A nanobody against a tail protein from a viral metagenome

A tyrosine near the end of a strand is the landmark of this site on the target, a tail protein from a viral metagenome. Just beyond it, the chain runs through a short proline and alanine loop and into another strand bearing an isoleucine.

Target sequence: MATYQIGETVICSITVKDSDGALQNAATSMNVAISRYFPAASIIVAGTTAMTGGGSAGAYSYDFASAGNIAGKYRITYTAVDGTRTTIQDDEFELD

Starting nanobody (VHH): QVQLQESGGGLVQPGGSLRLSCAASGSVSGIAFMGWYRQAPGKQREQVATIFSGDFAAYADSVKGRFTISRDNAKNTVYLQMNSLKPEDTAVYYCNAEWLVDGKPTGDSWGQGTQVTVSS

Folding the sequences together gives this model.
């Protein structure tokens, strides 16, 4: 789990692939959510937040400005939609 | 708005077990997470366990391995199975939920609390 100081930009990155492992853009949407889960749970970035990307096949990012948040453990959820298919992947980081 | 009702608290001997339940009603489709906090006399309220989408669960270090949070989505209910209880677990246990309206966080709800007492 990566650790950042409060005030840093946390770059949330993901690559999206098809069932054969080839890089492929999410055809319908690519969204990110961020929640703090320790020391207390809170919604930080709502899961309707669109990520930047798709110019390079499958590459997406979201710059999370961490200023104003408290020290703790955070969960990132990526949701890719491609027609009727939905893919969900998680990551974590810590703020000090 | 979301209403929360706790149950399952009580008096138990050290080493015993209890199962707490928290049933959510109202606008439950927007709930982002549900969980349990506790507050002992003279102390600040602290997180015990929270369950998120995809059944990811976070636990306080002091309860890991002894407590398990789970949920029944059909009943909009979360459970806290508390095993190997210690006197230090004595507290009022509160259920908490946070929810979204139109994709925006708009508030949180707390139950009224259920007392857990671990004593000989």
């Amino acid at each position: 789990m990566a650790t950042y100081q409060i005030g840093e930009t946390v770059i949330c990155s993901i690559t999206v692939k098809d069932s054969d492992g080839a890089l492929q853009n999410a055809a319908t949407s690519m969204n990110v959510a961020i929640s703090r889960y320790f020391p207390a749970a809170s919604i930080i970035v709502a899961g309707t937040t669109a990520m930047t990307g798709g110019g390079s096949a499958g590459a997406y990012s979201y710059d999370f400005a961490s200023a104003g948040n408290i020290a703790g453990k955070y969960r990132i959820t990526y949701t890719a939609v491609d027609g009727t298919r939905t893919t969900i992947q998680d990551d974590e980081f810590e703020l000090d | 708005q979301v209403q929360l009702q706790e149950s399952g608290g009580g008096l138990v001997q050290p080493g015993g077990s209890l199962r707490l339940s928290c049933a959510a009603s109202g606008s439950v489709s927007g709930i982002a997470f549900m969980g349990w906090y506790r507050q002992a006399p003279g102390k600040q309220r602290e997180q015990v366990a929270t369950i998120f989408s995809g059944d990811f669960a976070a636990y306080a270090d002091s309860v890991k391995g002894r407590f398990t949070i789970s949920r029944d989505n059909a009943k909009n209910t979360v459970y806290l199975q508390m095993n190997s209880l210690k006197p230090e677990d004595t507290a009022v246990y509160y259920c908490n939920a946070e929810w979204l309206v139109d994709g925006k966080p708009t508030g949180d709800s707390w139950g009224q609390g259920t007392q857990v007492t671990v004593s000989s």

Every structure and effect described here comes from computational prediction, not from measurement. Residues are numbered sequentially along each chain, without an antibody scheme.

In the starting model, the binder's CDR2 gathers F52, F56 and A58 around that tyrosine, target Y37. Framework residue Q47 hydrogen-bonds to the backbone of the same tyrosine, while the binder's own Y37 rests against target A40 and hydrogen-bonds to the backbone of target A41. Farther along, target I43 meets A32 and F33 of CDR1 and E98, L100 and P105 of CDR3. All mutations are in the binder.

Variant 1. S53T/F56Y alters CDR2, where the S53 backbone hydrogen-bonds to target R75 and F56 lies against target Y37 and R75. The pair is predicted to bind far more weakly than the starting design, which is kept. No reliable pose emerges. Either the branched threonine or the added ring hydroxyl might disturb the fit near R75, but their effects cannot be separated.

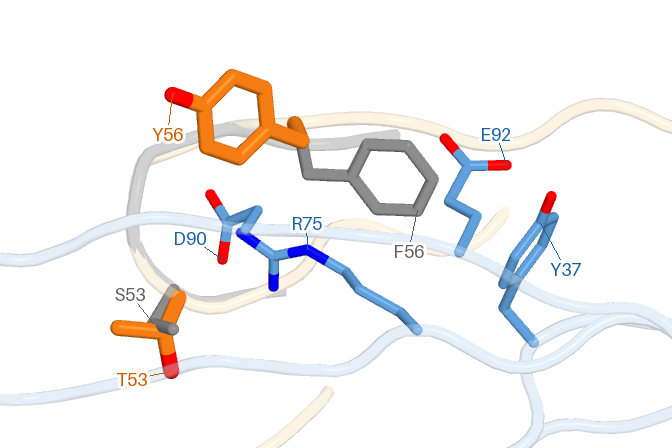
S53T/F56Y overlaid on the starting pose, with old side chains in gray, new ones in orange and target Y37, R75, D90 and E92 in blue. Each close-up shows one of several predicted models, with close polar atoms joined by dashes; the discussion ignores those that don't recur across predictions.

Variant 2. A57I/L100I combines a mutation at A57 in CDR2, which has no consistent contact with the target, with one at L100, which touches target I43. It outperforms the start in silico and becomes the best design so far. I100 still meets I43, and I57 finds no lasting partner, so the contacts do not explain the gain. A β-branched residue at 57 may steady the CDR2 strand, though neither mutation is tested alone here.

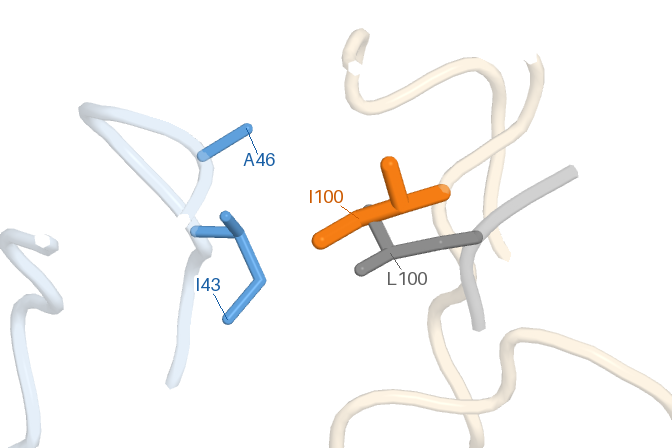
L100I beside target I43 and A46.

Variant 3. I100V trims a carbon from the CDR3 side chain that leans on target I43. Predicted binding is essentially unchanged, and I100 stays. The valine touches target I43 and A46, and binder E98 gains a hydrogen bond to the I43 backbone. Position 100 seems to allow some latitude in aliphatic size.

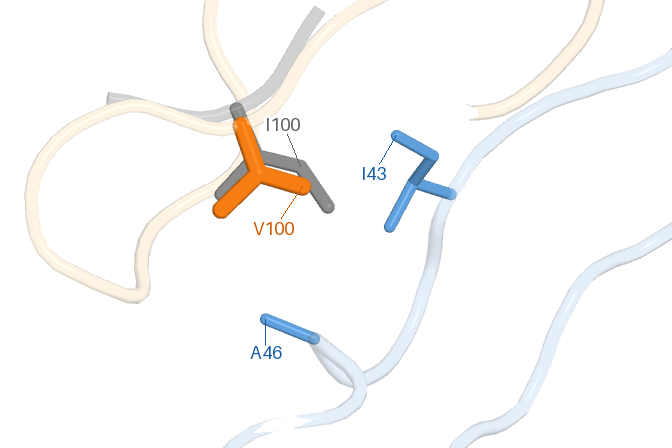
I100V with target I43 and A46.

Variant 4. F52Q puts a polar amide in place of the CDR2 ring that contacts target Y37 and A41. The calculation strongly disfavors it, and F52 is retained. The binder can no longer be placed with confidence, probably because a flexible glutamine cannot supply the flat, nonpolar face that suits a tyrosine ring and an alanine methyl group.

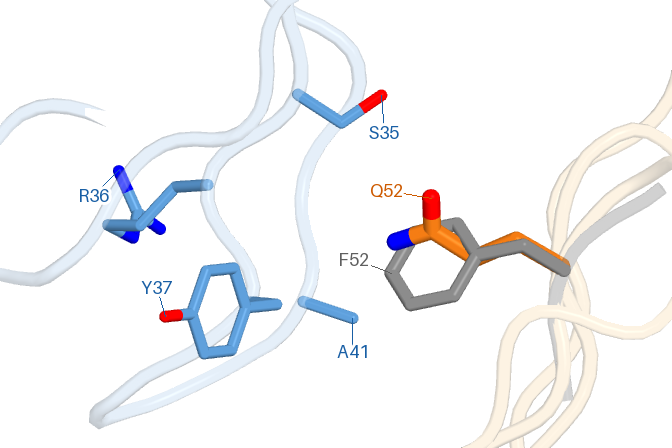
F52Q superimposed on the earlier pose, near target S35, R36, Y37 and A41.

Variant 5. F52Y/F56E changes both phenylalanines around target Y37, of which F52 also reaches target A41 and F56 target R75. This is a much poorer predicted binder than the best design so far, and it is dropped. Glutamate could in principle pair with R75, but no convincing complex forms. Losing the ring at 56, burying a hydroxyl at 52, or both could be responsible.

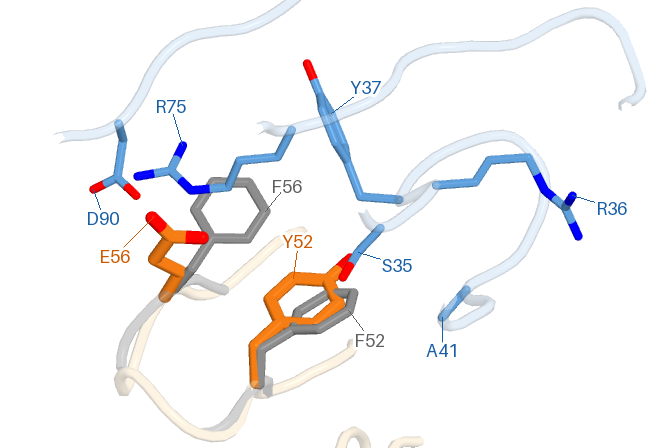
F52Y/F56E on the earlier pose, with target S35, R36, Y37, A41, R75 and D90.

Variant 6. E98K reverses the charge of a CDR3 residue lying against target I43. The variant underperforms badly in silico, so E98 remains. Its docking is uncertain, and the glutamate has no salt bridge with the target to lose, which leaves the cause unclear. A positive charge may be poorly accommodated here, or may unsettle CDR3 itself.

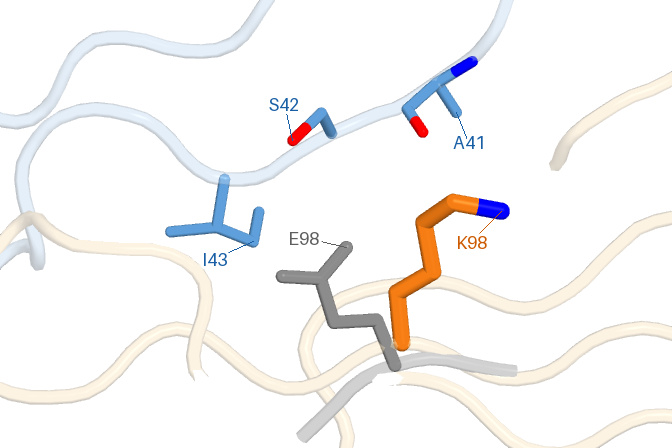
E98K overlaid on the earlier pose beside target A41, S42 and I43.

Variant 7. G103P stiffens CDR3 at a glycine that only grazes target A46 and T48. The calculation has no real preference, and the glycine is kept. P103 makes no persistent contact. Elsewhere, binder T106 replaces P105 against target I43, E98 hydrogen-bonds to the I43 backbone, and F52 loses target A41. CDR3 can apparently rearrange its contacts at little cost.

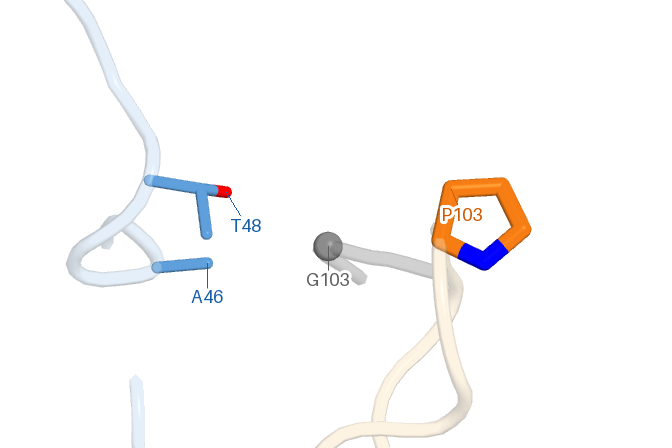
G103P near target A46 and T48.

Variant 8. F56L exchanges the ring against target Y37 and R75 for an aliphatic side chain. Predicted binding falls sharply, and the mutation is discarded. There is no dependable pose to inspect, but this single change suggests that hydrophobicity is not enough at 56. An aromatic face is probably a better match for the tyrosine ring and the planar guanidinium of arginine.

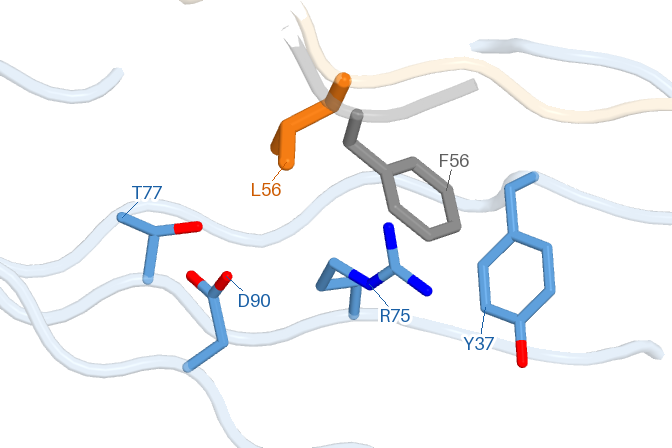
F56L among target Y37, R75, T77 and D90.

Variant 9. A58V/E98F adds nonpolar bulk at A58, which touches target Y37, and at E98, which touches target I43. The combination is heavily disfavored by the calculation and is not carried forward. With no well-defined complex, the fault could lie with branching at 58, the ring at 98, or both.

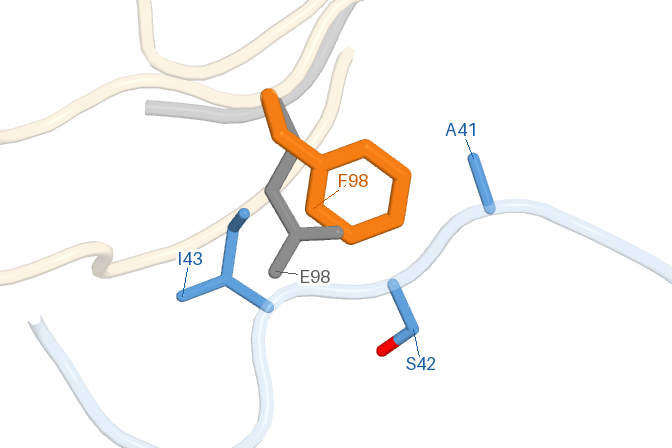
E98F set on the earlier pose, with target A41, S42 and I43.

Variant 10. A58Y replaces the methyl group beside target Y37 with a phenol-bearing side chain. It is predicted to bind more tightly and joins A57I/L100I in the best design so far. Y58 keeps the contact with target Y37 and extends to F38. Binder Q47 adds a hydrogen bond to the backbone of target P39, while T50 eases away from target A41. The gain likely comes from covering aromatic surface that alanine is too short to reach.

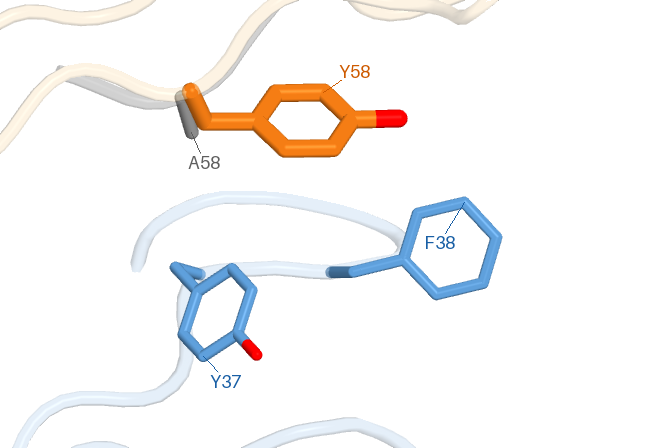
A58Y against target Y37 and F38.

Variant 11. Y58L/G103F removes the ring that meets target Y37 and F38 and adds one at the glycine skimming target A46 and T48. The result is a far poorer predicted binder, and both mutations are rejected. No trustworthy pose is found. Loss of aromatic packing at 58 is a plausible cause, but a bulky residue at 103 could also interfere.

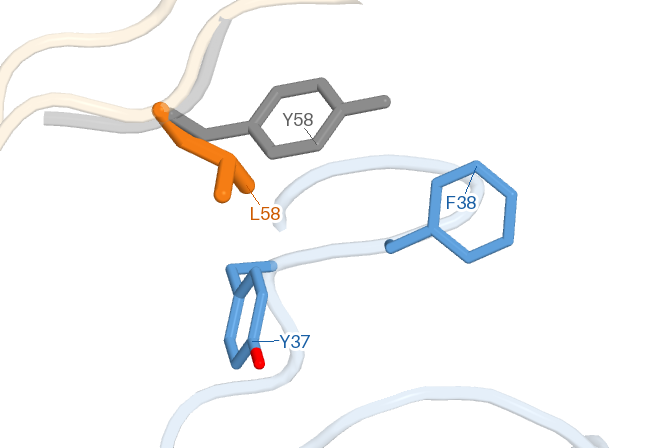
Y58L superimposed on the earlier pose by target Y37 and F38.

Variant 12. I100L restores the original leucine where isoleucine contacts target I43. The calculation favors the reversion, so the best design so far now carries only A57I/A58Y. Curiously, L100 has no stable target contact, and binder E98 also draws back from I43, so the contacts offer no explanation. The result hints that A57I supplies the gain in variant 2, although the preference at 100 may have shifted with the arrival of Y58.

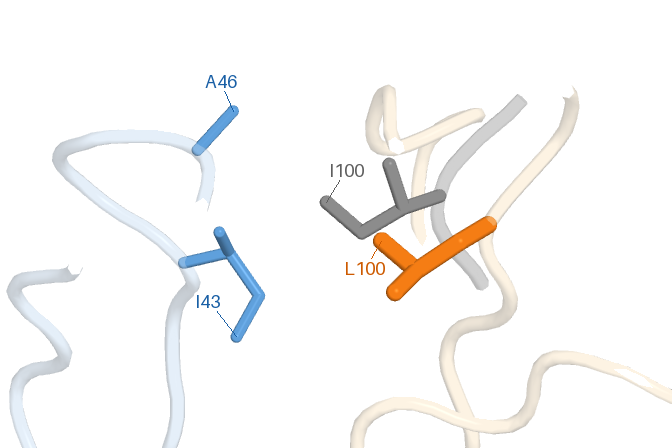
I100L near target I43 and A46.

Variant 13. E98W installs an indole where glutamate now just brushes target I43. It underperforms the best design so far in silico and is set aside. Yet W98 lies against target A41, S42 and I43 and hydrogen-bonds to the A41 backbone, while binder T50 and L100 regain A41 and I43, respectively. The added contacts do not account for the loss. Since every variant replacing E98 fares worse, the glutamate may have a role in the binder's own structure.

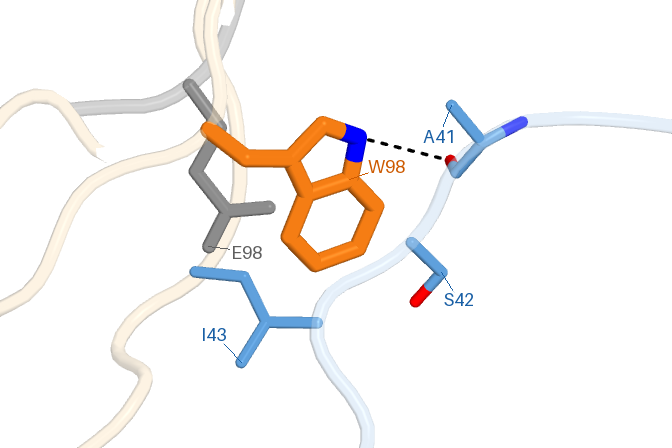
E98W alongside target A41, S42 and I43.

Variant 14. T50K/G103Q lengthens two residues in marginal contact, T50 with target A41 and G103 with target A46 and T48. Binding is predicted to be much weaker, and neither mutation is kept. The model settles on no clear arrangement. A long, charged lysine may fit poorly beside the target's nonpolar loop, though the glutamine could contribute too.

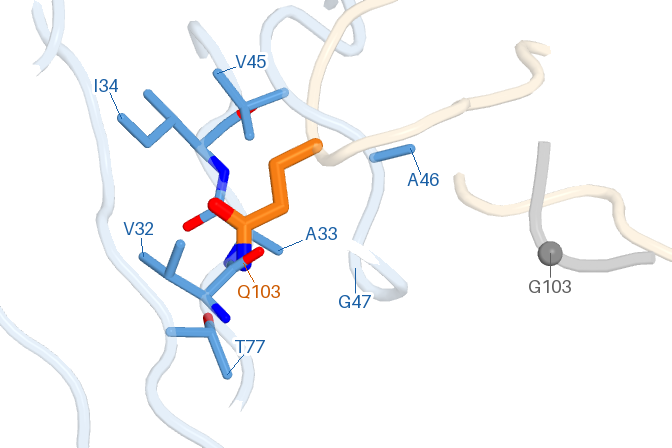
G103Q on the earlier pose, near target V32, A33, I34, V45, A46, G47 and T77.

Variant 15. Y58R substitutes a flexible cation for the ring spanning target Y37 and F38. It underperforms by a wide margin in silico, leaving Y58 in place. The binder adopts a different pose, in which R58 still touches target Y37 but loses F38 and forms a salt bridge with target E92. That ion pair apparently cannot compensate for giving up the earlier fit.

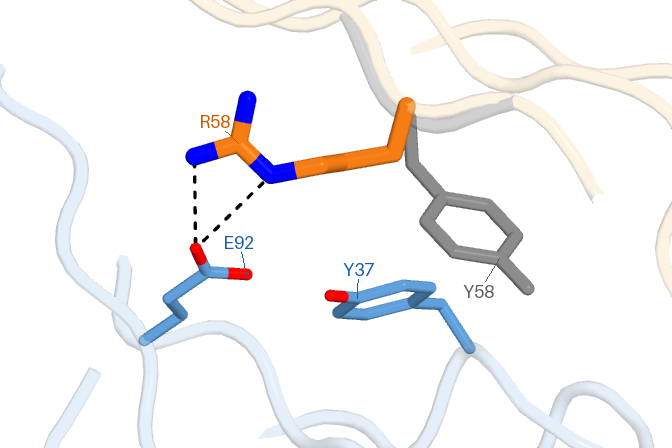
Y58R with target Y37 and E92, the previous binder overlaid on the variant's pose.

Variant 16. F33V/G103T shrinks the CDR1 side chain covering target A41, S42 and I43 and enlarges the glycine at the fringe of target A46 and T48. The variant is a poorer predicted binder and is not adopted. V33 holds only I43, while T103 reaches target T48. Binder T50, F52 and E98 pick up target A41, S35 and S42, respectively. Reduced coverage at 33 may outweigh these additions, but that mutation is not isolated.

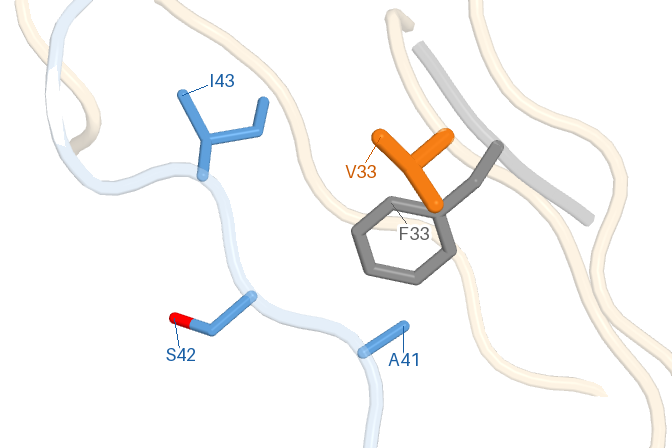
F33V beside target A41, S42 and I43.

Variant 17. Y58W/D102H enlarges the ring on target Y37 and F38 and replaces a CDR3 aspartate that has no regular target partner. The calculation disfavors the pair, and the best design so far stands. W58 touches the same residues as the tyrosine, and H102 makes no sustained contact, so the cause is not evident. The indole may fit less neatly, or losing the aspartate may affect CDR3.

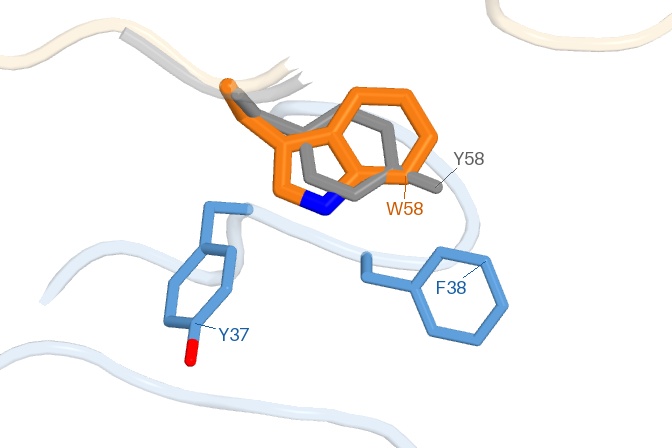
Y58W against target Y37 and F38.

The best design overall is variant 12, which differs from the start by A57I/A58Y. It is a far better predicted binder than the starting nanobody, and its interface is modelled with moderate confidence.

Final sequence: QVQLQESGGGLVQPGGSLRLSCAASGSVSGIAFMGWYRQAPGKQREQVATIFSGDFIYYADSVKGRFTISRDNAKNTVYLQMNSLKPEDTAVYYCNAEWLVDGKPTGDSWGQGTQVTVSS

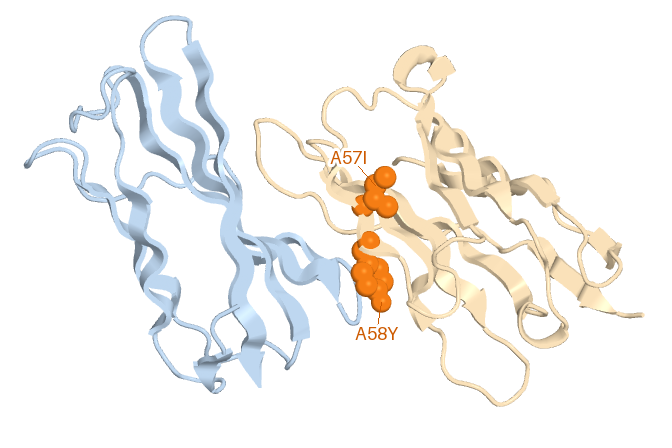
The final complex, with the target in pale blue, the binder in pale orange and the side chains changed by A57I/A58Y as orange spheres.

For this target, the predictions favor an aromatic CDR2 cluster around target Y37. Binder F52 also covers target A41, F56 meets target R75, and Y58 extends to target F38. Single mutations support each choice, since glutamine at 52, leucine at 56 and arginine at 58 are all very costly in silico, whereas tyrosine at 58 improves on alanine. Next to this cluster, the binder's framework Y37 and Q47 supply polar groups for hydrogen bonds to the target backbone, though neither is varied.

Around target I43, the favored design keeps the nonpolar binder residues A32, F33 and P105. It also has glutamate at 98, an aliphatic residue at 100 (leucine ahead of isoleucine once Y58 is present) and, with less direct support, isoleucine at 57, even though these make little or no contact. The predictions argue against stripping rings from the interface, placing lysine or a large aromatic at 98 and, more tentatively, putting lysine at 50. An extra contact or salt bridge does not by itself make a better predicted binder.